Biochemist: How does a nanobody cover a greasy helical surface while accommodating the acidic side chains around it? That is the problem posed by this ribbon-helix-helix domain-containing protein from a Rhodospirillaceae bacterium.

The target is: MTTLVNRNVVVDGRRTSMRLEPEMWEALEEVCRREDITVSEFCSIVDGIRGDGGLTAATRVCLLLYFRDVAQEKPRRTPRSATKILPAPASEMV

The starting nanobody is: DVQLVESGGGLVQPGGSLRLSCAASESIQGSGLIAWYRQGPGEQRELVAVIFDGTPTGYADSVKGRFTISRDNAKNMVYLLMSNLRPEDTAVYYCNRSIDSPWGQGTQVTVSS

Here is the predicted structure of the unmutated complex.
Amino acid sequence: MTTLVNRNVVVDGRRTSMRLEPEMWEALEEVCRREDITVSEFCSIVDGIRGDGGLTAATRVCLLLYFRDVAQEKPRRTPRSATKILPAPASEMV
Amino acid sequence: DVQLVESGGGLVQPGGSLRLSCAASESIQGSGLIAWYRQGPGEQRELVAVIFDGTPTGYADSVKGRFTISRDNAKNMVYLLMSNLRPEDTAVYYCNRSIDSPWGQGTQVTVSS
């Protein structure tokens, strides 16, 4: 399903738009949080390295490569239940 | 605040090489993006190369195949190896993490015969 969401972004002081899947917008926002940069900054970086491709396509590739690198750096920790749901022990909290 | 200090610039002839260094004042382990930018006379600052923590890397078309960005997390260093330099590469080169971070002094690269 290619339901695309259109949003305006600023790239190098120019307003433009991108159409990305909602999951890709979420990924872009997560990269921005991790890197402590704005969406505008991320898009400007992608624009500077995209070469022949369009900004939107280059953004998807950059997001894919980014999270592949993150996955290699931080091994999957816990197929075994991210955690058990523990109620706070009342006796320890008192 | 991590401070980034650029060095390694100089005067070089066309076709020459230089290695620029970006030193971080504290550990950048686990940090994400570091990028090199340059600003030529009377021009806007432009992105040259980017490295996320390790890989991937990206390059502006104007430098692709001639420049290589690399990272040494043990030394808190990012490098830009510039080869086959051209007069158009003359600029002040900066490294930075985000637009909210202060820009350093930069390092001047001059390519001239």
């Amino acid at each position: 399903m290619t339901t695309l969401v259109n949003r305006n972004v600023v790239v190098d002081g120019r307003r433009t738009s991108m159409r990305l899947e909602p999951e890709m917008w979420e990924a872009l926002e997560e990269v921005c949080r991790r890197e402590d940069i704005t969406v505008s900054e991320f898009c400007s970086i992608v624009d500077g390295i995209r070469g022949d491709g369009g900004l939107t396509a280059a953004t998807r590739v950059c997001l894919l490569l980014y999270f592949r690198d993150v996955a290699q750096e931080k091994p999957r920790r816990t197929p075994r239940s991210a955690t058990k749901i523990l109620p706070a022990p009342a006796s320890e909290m008192v | 605040d991590v401070q980034l200090v650029e060095s390694g610039g100089g005067l070089v002839q066309p076709g020459g090489s230089l290695r620029l260094s970006c030193a971080a004042s504290e550990s950048i382990q686990g940090s994400g993006l570091i990028a090199w930018y340059r600003q030529g006379p009377g021009e806007q600052r432009e992105l040259v190369a980017v490295i996320f923590d390790g890989t991937p890397t990206g390059y502006a078309d104007s430098v692709k195949g001639r420049f290589t960005i690399s990272r040494d997390n043990a030394k808190n260093m990012v490098y830009l190896l510039m080869s086959n330099l051209r007069p158009e590469d003359t600029a002040v080169y900066y490294c930075n993490r985000s637009i909210d971070s202060p820009w350093g002094q930069g390092t001047q690269v001059t390519v001239s015969s």

Structural biologist: All structures and binding effects here come from computer modelling, not measurement. Residues are numbered sequentially along each chain, without an antibody scheme, and every change is in the binder. The starting design has no reliable placement on the target.

Biochemist: What happens with p.Leu33Thr in CDR1, plus p.Phe52Tyr and p.Gly58Ser in CDR2?

Structural biologist: The set is predicted to weaken binding. Each change adds a hydroxyl, but neither design docks convincingly, so contacts cannot explain the result.

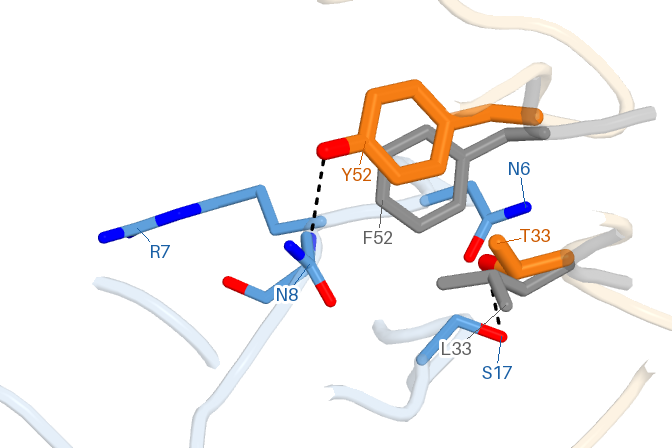
Changes p.Phe52Tyr and p.Leu33Thr near target Asn6, Arg7 and Asn8, with the old binder laid onto the new pose, old side chains gray, new ones orange and target residues blue. In every panel, a dashed line is a polar contact in that particular model; only those that persist from model to model count as bonds in the text.

Biochemist: And p.Gly54Trp in CDR2?

Structural biologist: It is expected to hurt. A bulky ring replaces flexible glycine, and the pose remains uncertain.

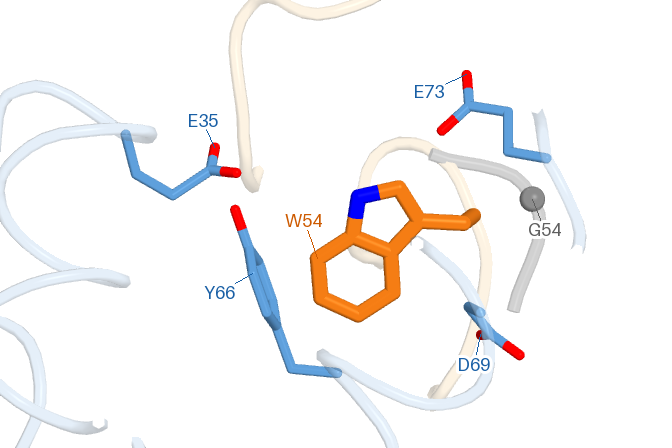
Change p.Gly54Trp with target Glu35, Tyr66, Asp69 and Glu73.

Biochemist: What about p.Phe52Tyr, p.Thr55Ile and p.Pro56Leu, all in CDR2?

Structural biologist: The calculation disfavors them. With no dependable contacts before or after, I cannot single out a cause.

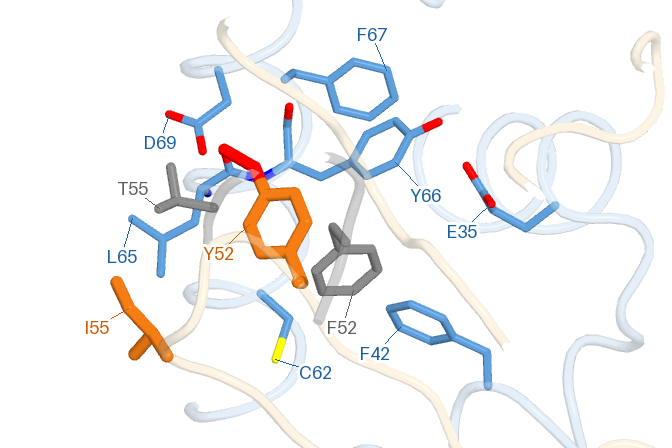
Changes p.Phe52Tyr and p.Thr55Ile with target Phe42, Leu65, Tyr66 and Asp69.

Biochemist: How do p.Gly54Arg and p.Gly58Val fare?

Structural biologist: They are predicted to impair binding. CDR2 gains a positive charge and loses two glycines, without settling into a clear placement.

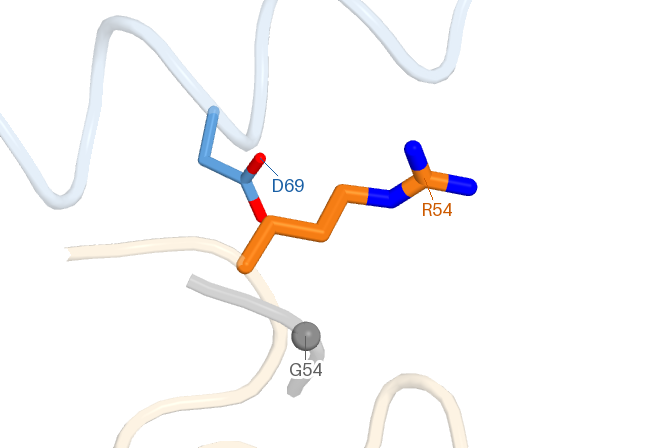
Change p.Gly54Arg with target Asp69.

Biochemist: And p.Leu33Lys?

Structural biologist: That is disfavored too. Trading a hydrophobic side chain for a charged one leaves the pose unresolved, and the starting sequence remains the best design so far.

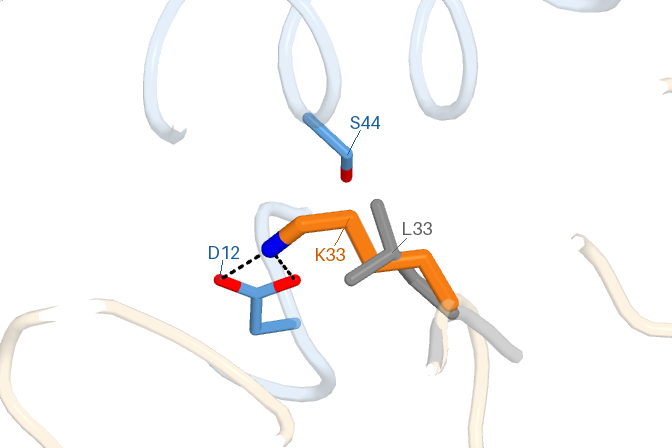
Change p.Leu33Lys near target Asp12 and Ser44, with the old binder laid onto the new pose.

Biochemist: What does p.Gly32Arg do in CDR1?

Structural biologist: It is predicted to strengthen binding greatly, and it is kept. A credible pose appears, in which binder Arg32 forms a salt bridge with target Glu73, rests against target Tyr66 and hydrogen-bonds through its backbone to target Glu35. A long, positive side chain plausibly suits this acidic rim.

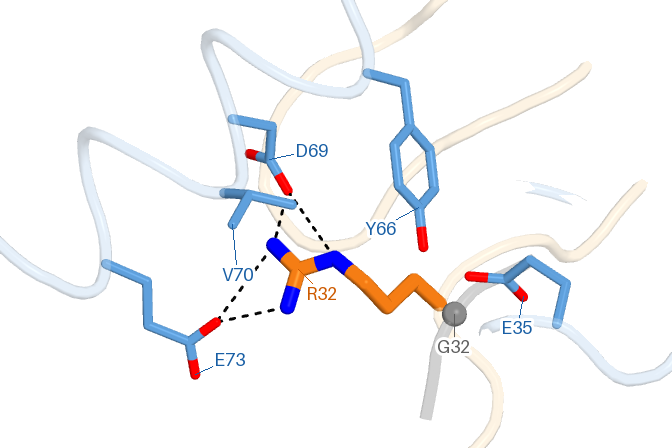
Change p.Gly32Arg with target Glu35, Tyr66, Asp69 and Glu73.

Biochemist: On that background, what about p.Phe52Tyr alone?

Structural biologist: The modelled interface deteriorates sharply. Binder Phe52 lies against target Leu65 and Tyr66, whereas the tyrosine variant has no trustworthy placement. The added hydroxyl may be awkward on this largely nonpolar patch, and phenylalanine stays.

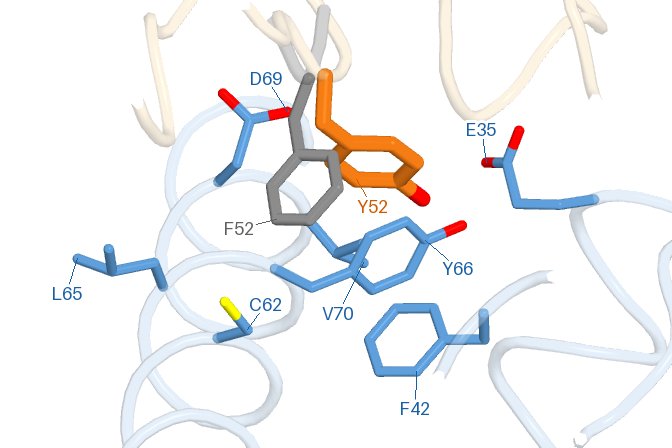
Change p.Phe52Tyr near target Phe42, Leu65 and Tyr66, with the variant laid onto the earlier design's pose.

Biochemist: What comes of p.Asp53Gly in CDR2 with p.Ser98Thr in CDR3?

Structural biologist: The pair is expected to help a great deal, and both join the best design so far. Binder Asp53 sits near the similarly negative target Glu73; glycine removes that charge and only grazes target Asp69. Binder Thr98 keeps serine's hydrogen bond to target Glu41 and, with its extra methyl, adds packing against target Ile37 and Glu41. Less repulsion and a closer fit could both contribute, but this round cannot separate them.

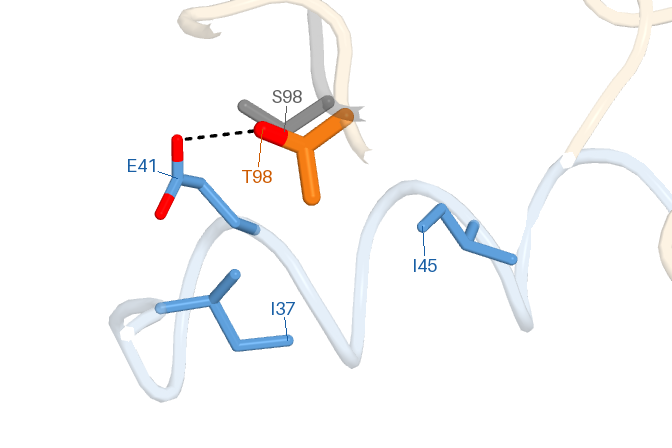
Change p.Ser98Thr with target Ile37, Glu41 and Ile45.

Biochemist: And p.Leu33Asn with p.Phe52Met?

Structural biologist: They are strongly disfavored by the calculation. Beforehand, binder Leu33 nestles against target Glu35, Phe42 and Ile45, while binder Phe52 covers target Phe42, Cys62, Leu65 and Tyr66. Afterwards the pose is uncertain. Losing well-shaped hydrophobic groups is a likely cause, though either change could be responsible.

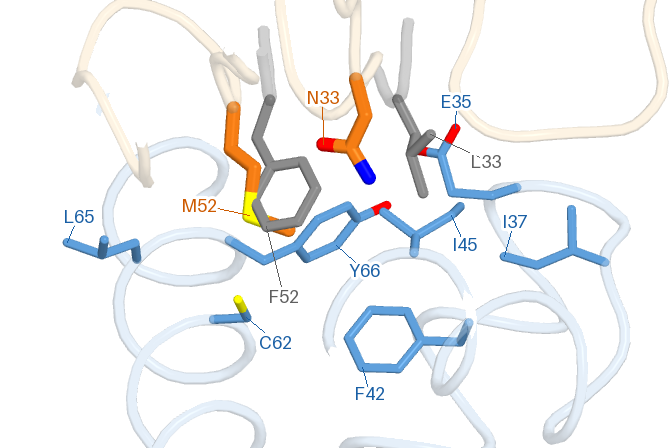
Changes p.Phe52Met and p.Leu33Asn with target Glu35, Phe42, Ile45 and Tyr66.

Biochemist: How about p.Arg32Lys, p.Thr55Gly and p.Pro56Leu?

Structural biologist: Together they are predicted to improve binding, and all are carried forward. Binder Lys32 gives up arginine's contacts, by now salt bridges to target Asp69 and Glu73 and packing with Tyr66 and Val70. Instead it hydrogen-bonds to the backbone of target Arg34 and lies along Glu35 and Asp36. Binder Gly55 loses threonine's hydrogen bond to target Asp69, but binder Leu56 reaches target Leu65 and Tyr66, where proline makes no lasting contact.

The loops also shift their grip: a backbone hydrogen bond from binder Gly54 to target Asp69 disappears, and one from binder Gly53 to target Glu35 forms. The new packing and hydrogen bonds may outweigh the losses, though no single change can take the credit.

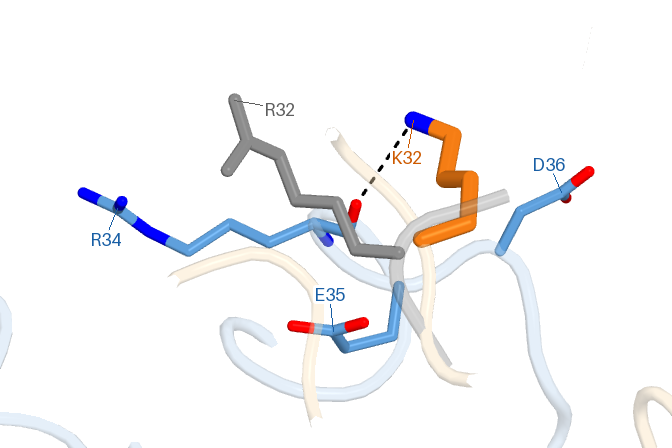
Change p.Arg32Lys near target Arg34, Glu35 and Asp36, with the old binder laid onto the new pose.

Biochemist: What does p.Phe52Tyr do in this setting?

Structural biologist: It is predicted to weaken binding. Either ring contacts target Glu35, Phe42 and Tyr66, so the contacts do not explain the difference. Partly burying a hydroxyl without a partner is one possible cost.

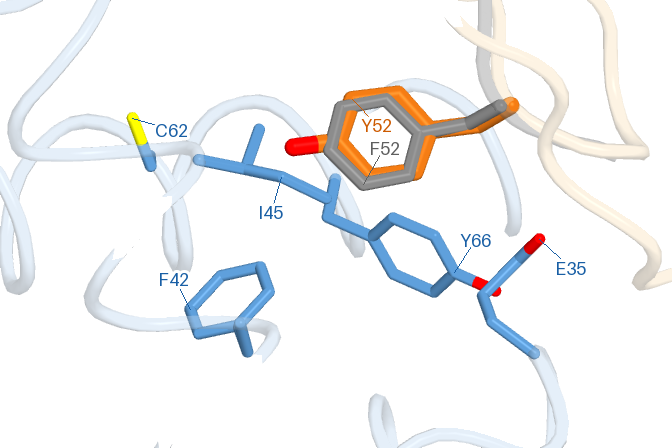
Change p.Phe52Tyr with target Glu35, Phe42 and Tyr66.

Biochemist: And p.Phe52His?

Structural biologist: That is expected to hurt badly. Phenylalanine's fit against target Glu35, Phe42 and Tyr66 gives way to an unreliable pose. I infer that a smaller, more polar ring is a poor substitute here.

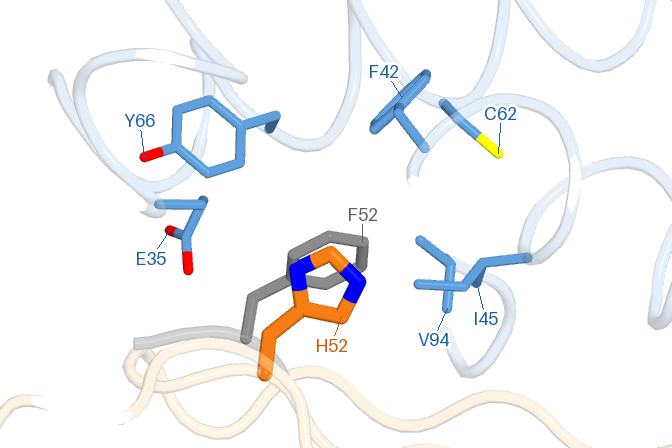
Change p.Phe52His with target Glu35, Phe42, Ile45 and Tyr66.

Biochemist: What about p.Val50Leu, p.Gly54Tyr and p.Leu56Tyr in CDR2?

Structural biologist: The modelled interface deteriorates markedly. Binder Leu50 keeps valine's contact with target Ile45 and adds Ile49. Binder Tyr54 leans on target Tyr66, Val70 and Glu73, whereas glycine only skims the surface. Binder Tyr56 retains target Leu65, exchanges Tyr66 for Cys62 and makes a backbone hydrogen bond to target Asp69. These added contacts do not account for the decline, although the extra bulk might strain the loop.

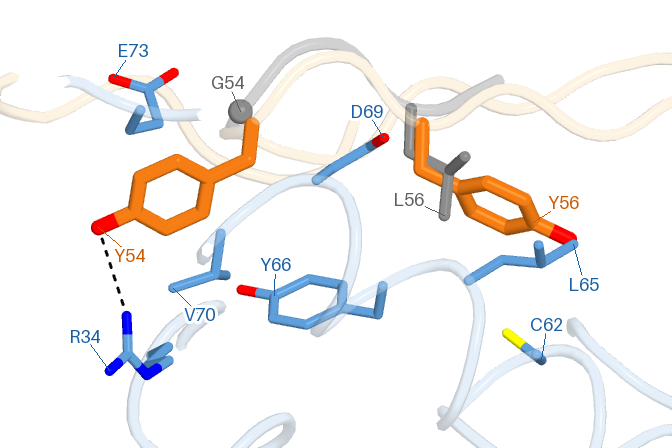
Changes p.Leu56Tyr and p.Gly54Tyr with target Cys62, Leu65, Tyr66, Asp69 and Glu73.

Biochemist: And p.Gln29Phe in CDR1 with p.Ile99Arg in CDR3?

Structural biologist: Predicted binding is essentially unchanged, so neither is adopted. Binder position 29 makes no consistent contact either way. Binder Arg99 forms a salt bridge with target Asp12, which isoleucine only brushes. Elsewhere, binder Val50 gains target Ile49 and binder Thr98 loses target Ile37, so gains and losses may cancel.

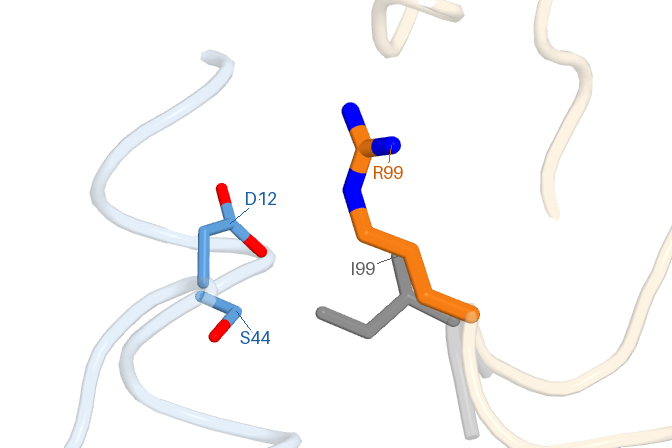
Change p.Ile99Arg with target Asp12 and Ser44.

Biochemist: How do p.Phe52Asn and p.Tyr59Arg fare in CDR2?

Structural biologist: They are predicted to impair binding severely. Binder Asn52 hydrogen-bonds to target Glu35 but lacks the ring's packing, while binder position 59 stays at the fringe of target Ile49. Binder Gly53 also loses its hydrogen bond, and binder Leu56 its contact with target Leu65. The missing ring is my suspect, though this round does not isolate it.

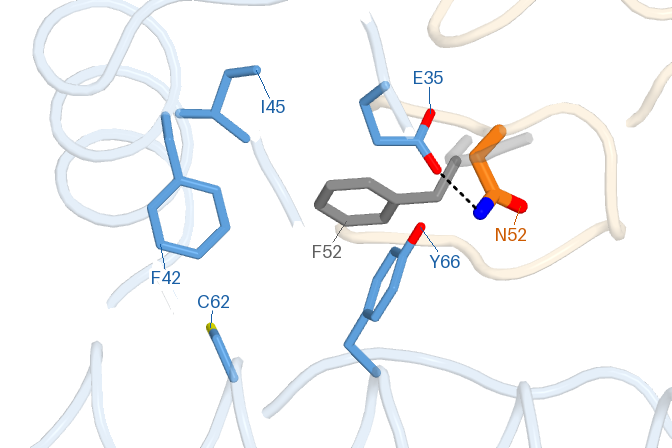
Change p.Phe52Asn with target Glu35, Phe42 and Tyr66.

Biochemist: What about p.Gly53Asn with p.Arg97Tyr, the latter in CDR3?

Structural biologist: The calculation heavily disfavors them. Binder Asn53 keeps the backbone hydrogen bond to target Glu35 and adds a side-chain bond and packing there. However, binder Tyr97 has no stable contact, whereas arginine hydrogen-bonds to the backbone of target Glu35 and Asp36. Binder Lys32 also loses its packing against target Glu35, and binder Leu33 its backbone bond to it. Disrupting this network probably costs more than asparagine supplies.

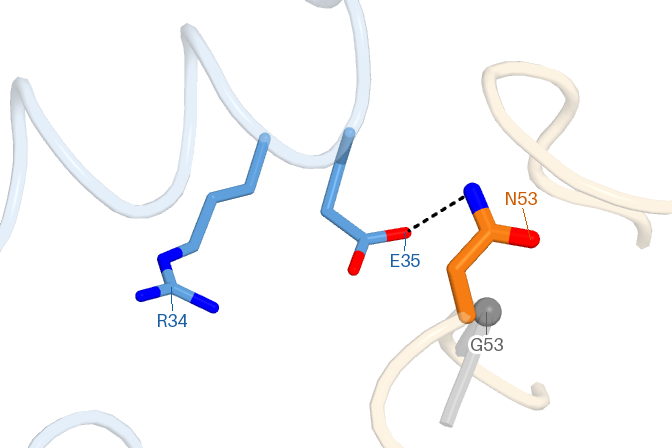
Change p.Gly53Asn with target Arg34 and Glu35.

Biochemist: Which design comes out best overall?

Structural biologist: The one from round ten, carrying p.Gly32Lys, p.Asp53Gly, p.Thr55Gly, p.Pro56Leu and p.Ser98Thr relative to the start. It is predicted to bind far better than the starting nanobody, and its interface is modelled with confidence.

Its sequence is: DVQLVESGGGLVQPGGSLRLSCAASESIQGSKLIAWYRQGPGEQRELVAVIFGGGLTGYADSVKGRFTISRDNAKNMVYLLMSNLRPEDTAVYYCNRTIDSPWGQGTQVTVSS

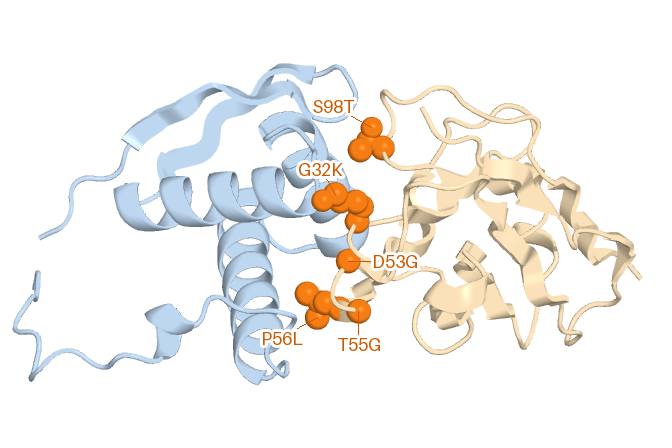
The whole final complex, with the target pale blue, the binder pale orange and side chains that differ from the start as orange spheres.

Biochemist: So what does this target want from a binder?

Structural biologist: The predictions favor a hydrophobic centre. Binder Phe52 meets target Phe42 and Tyr66, binder Leu33 meets target Ile37 and Ile45, and binder Leu56 meets target Leu65 and Tyr66. The binder's Val50 and framework Leu47 help cover target Ile45.

Around that centre, they favor hydrogen bonds. The binder's long, positive Lys32 and Arg97 reach the target backbone from Arg34 to Asp36, and the backbones of binder Leu33 and Gly53 engage target Glu35. Binder Thr98 offers target Glu41 both a hydroxyl and packing.

They argue most clearly against a more polar ring at binder position 52. Less certainly, since the evidence comes from combined changes or unresolved poses, they discourage polar residues at binder position 33, an acid at 53, bulk at 54 and replacing Arg97. Extra contacts alone do not ensure stronger predicted binding.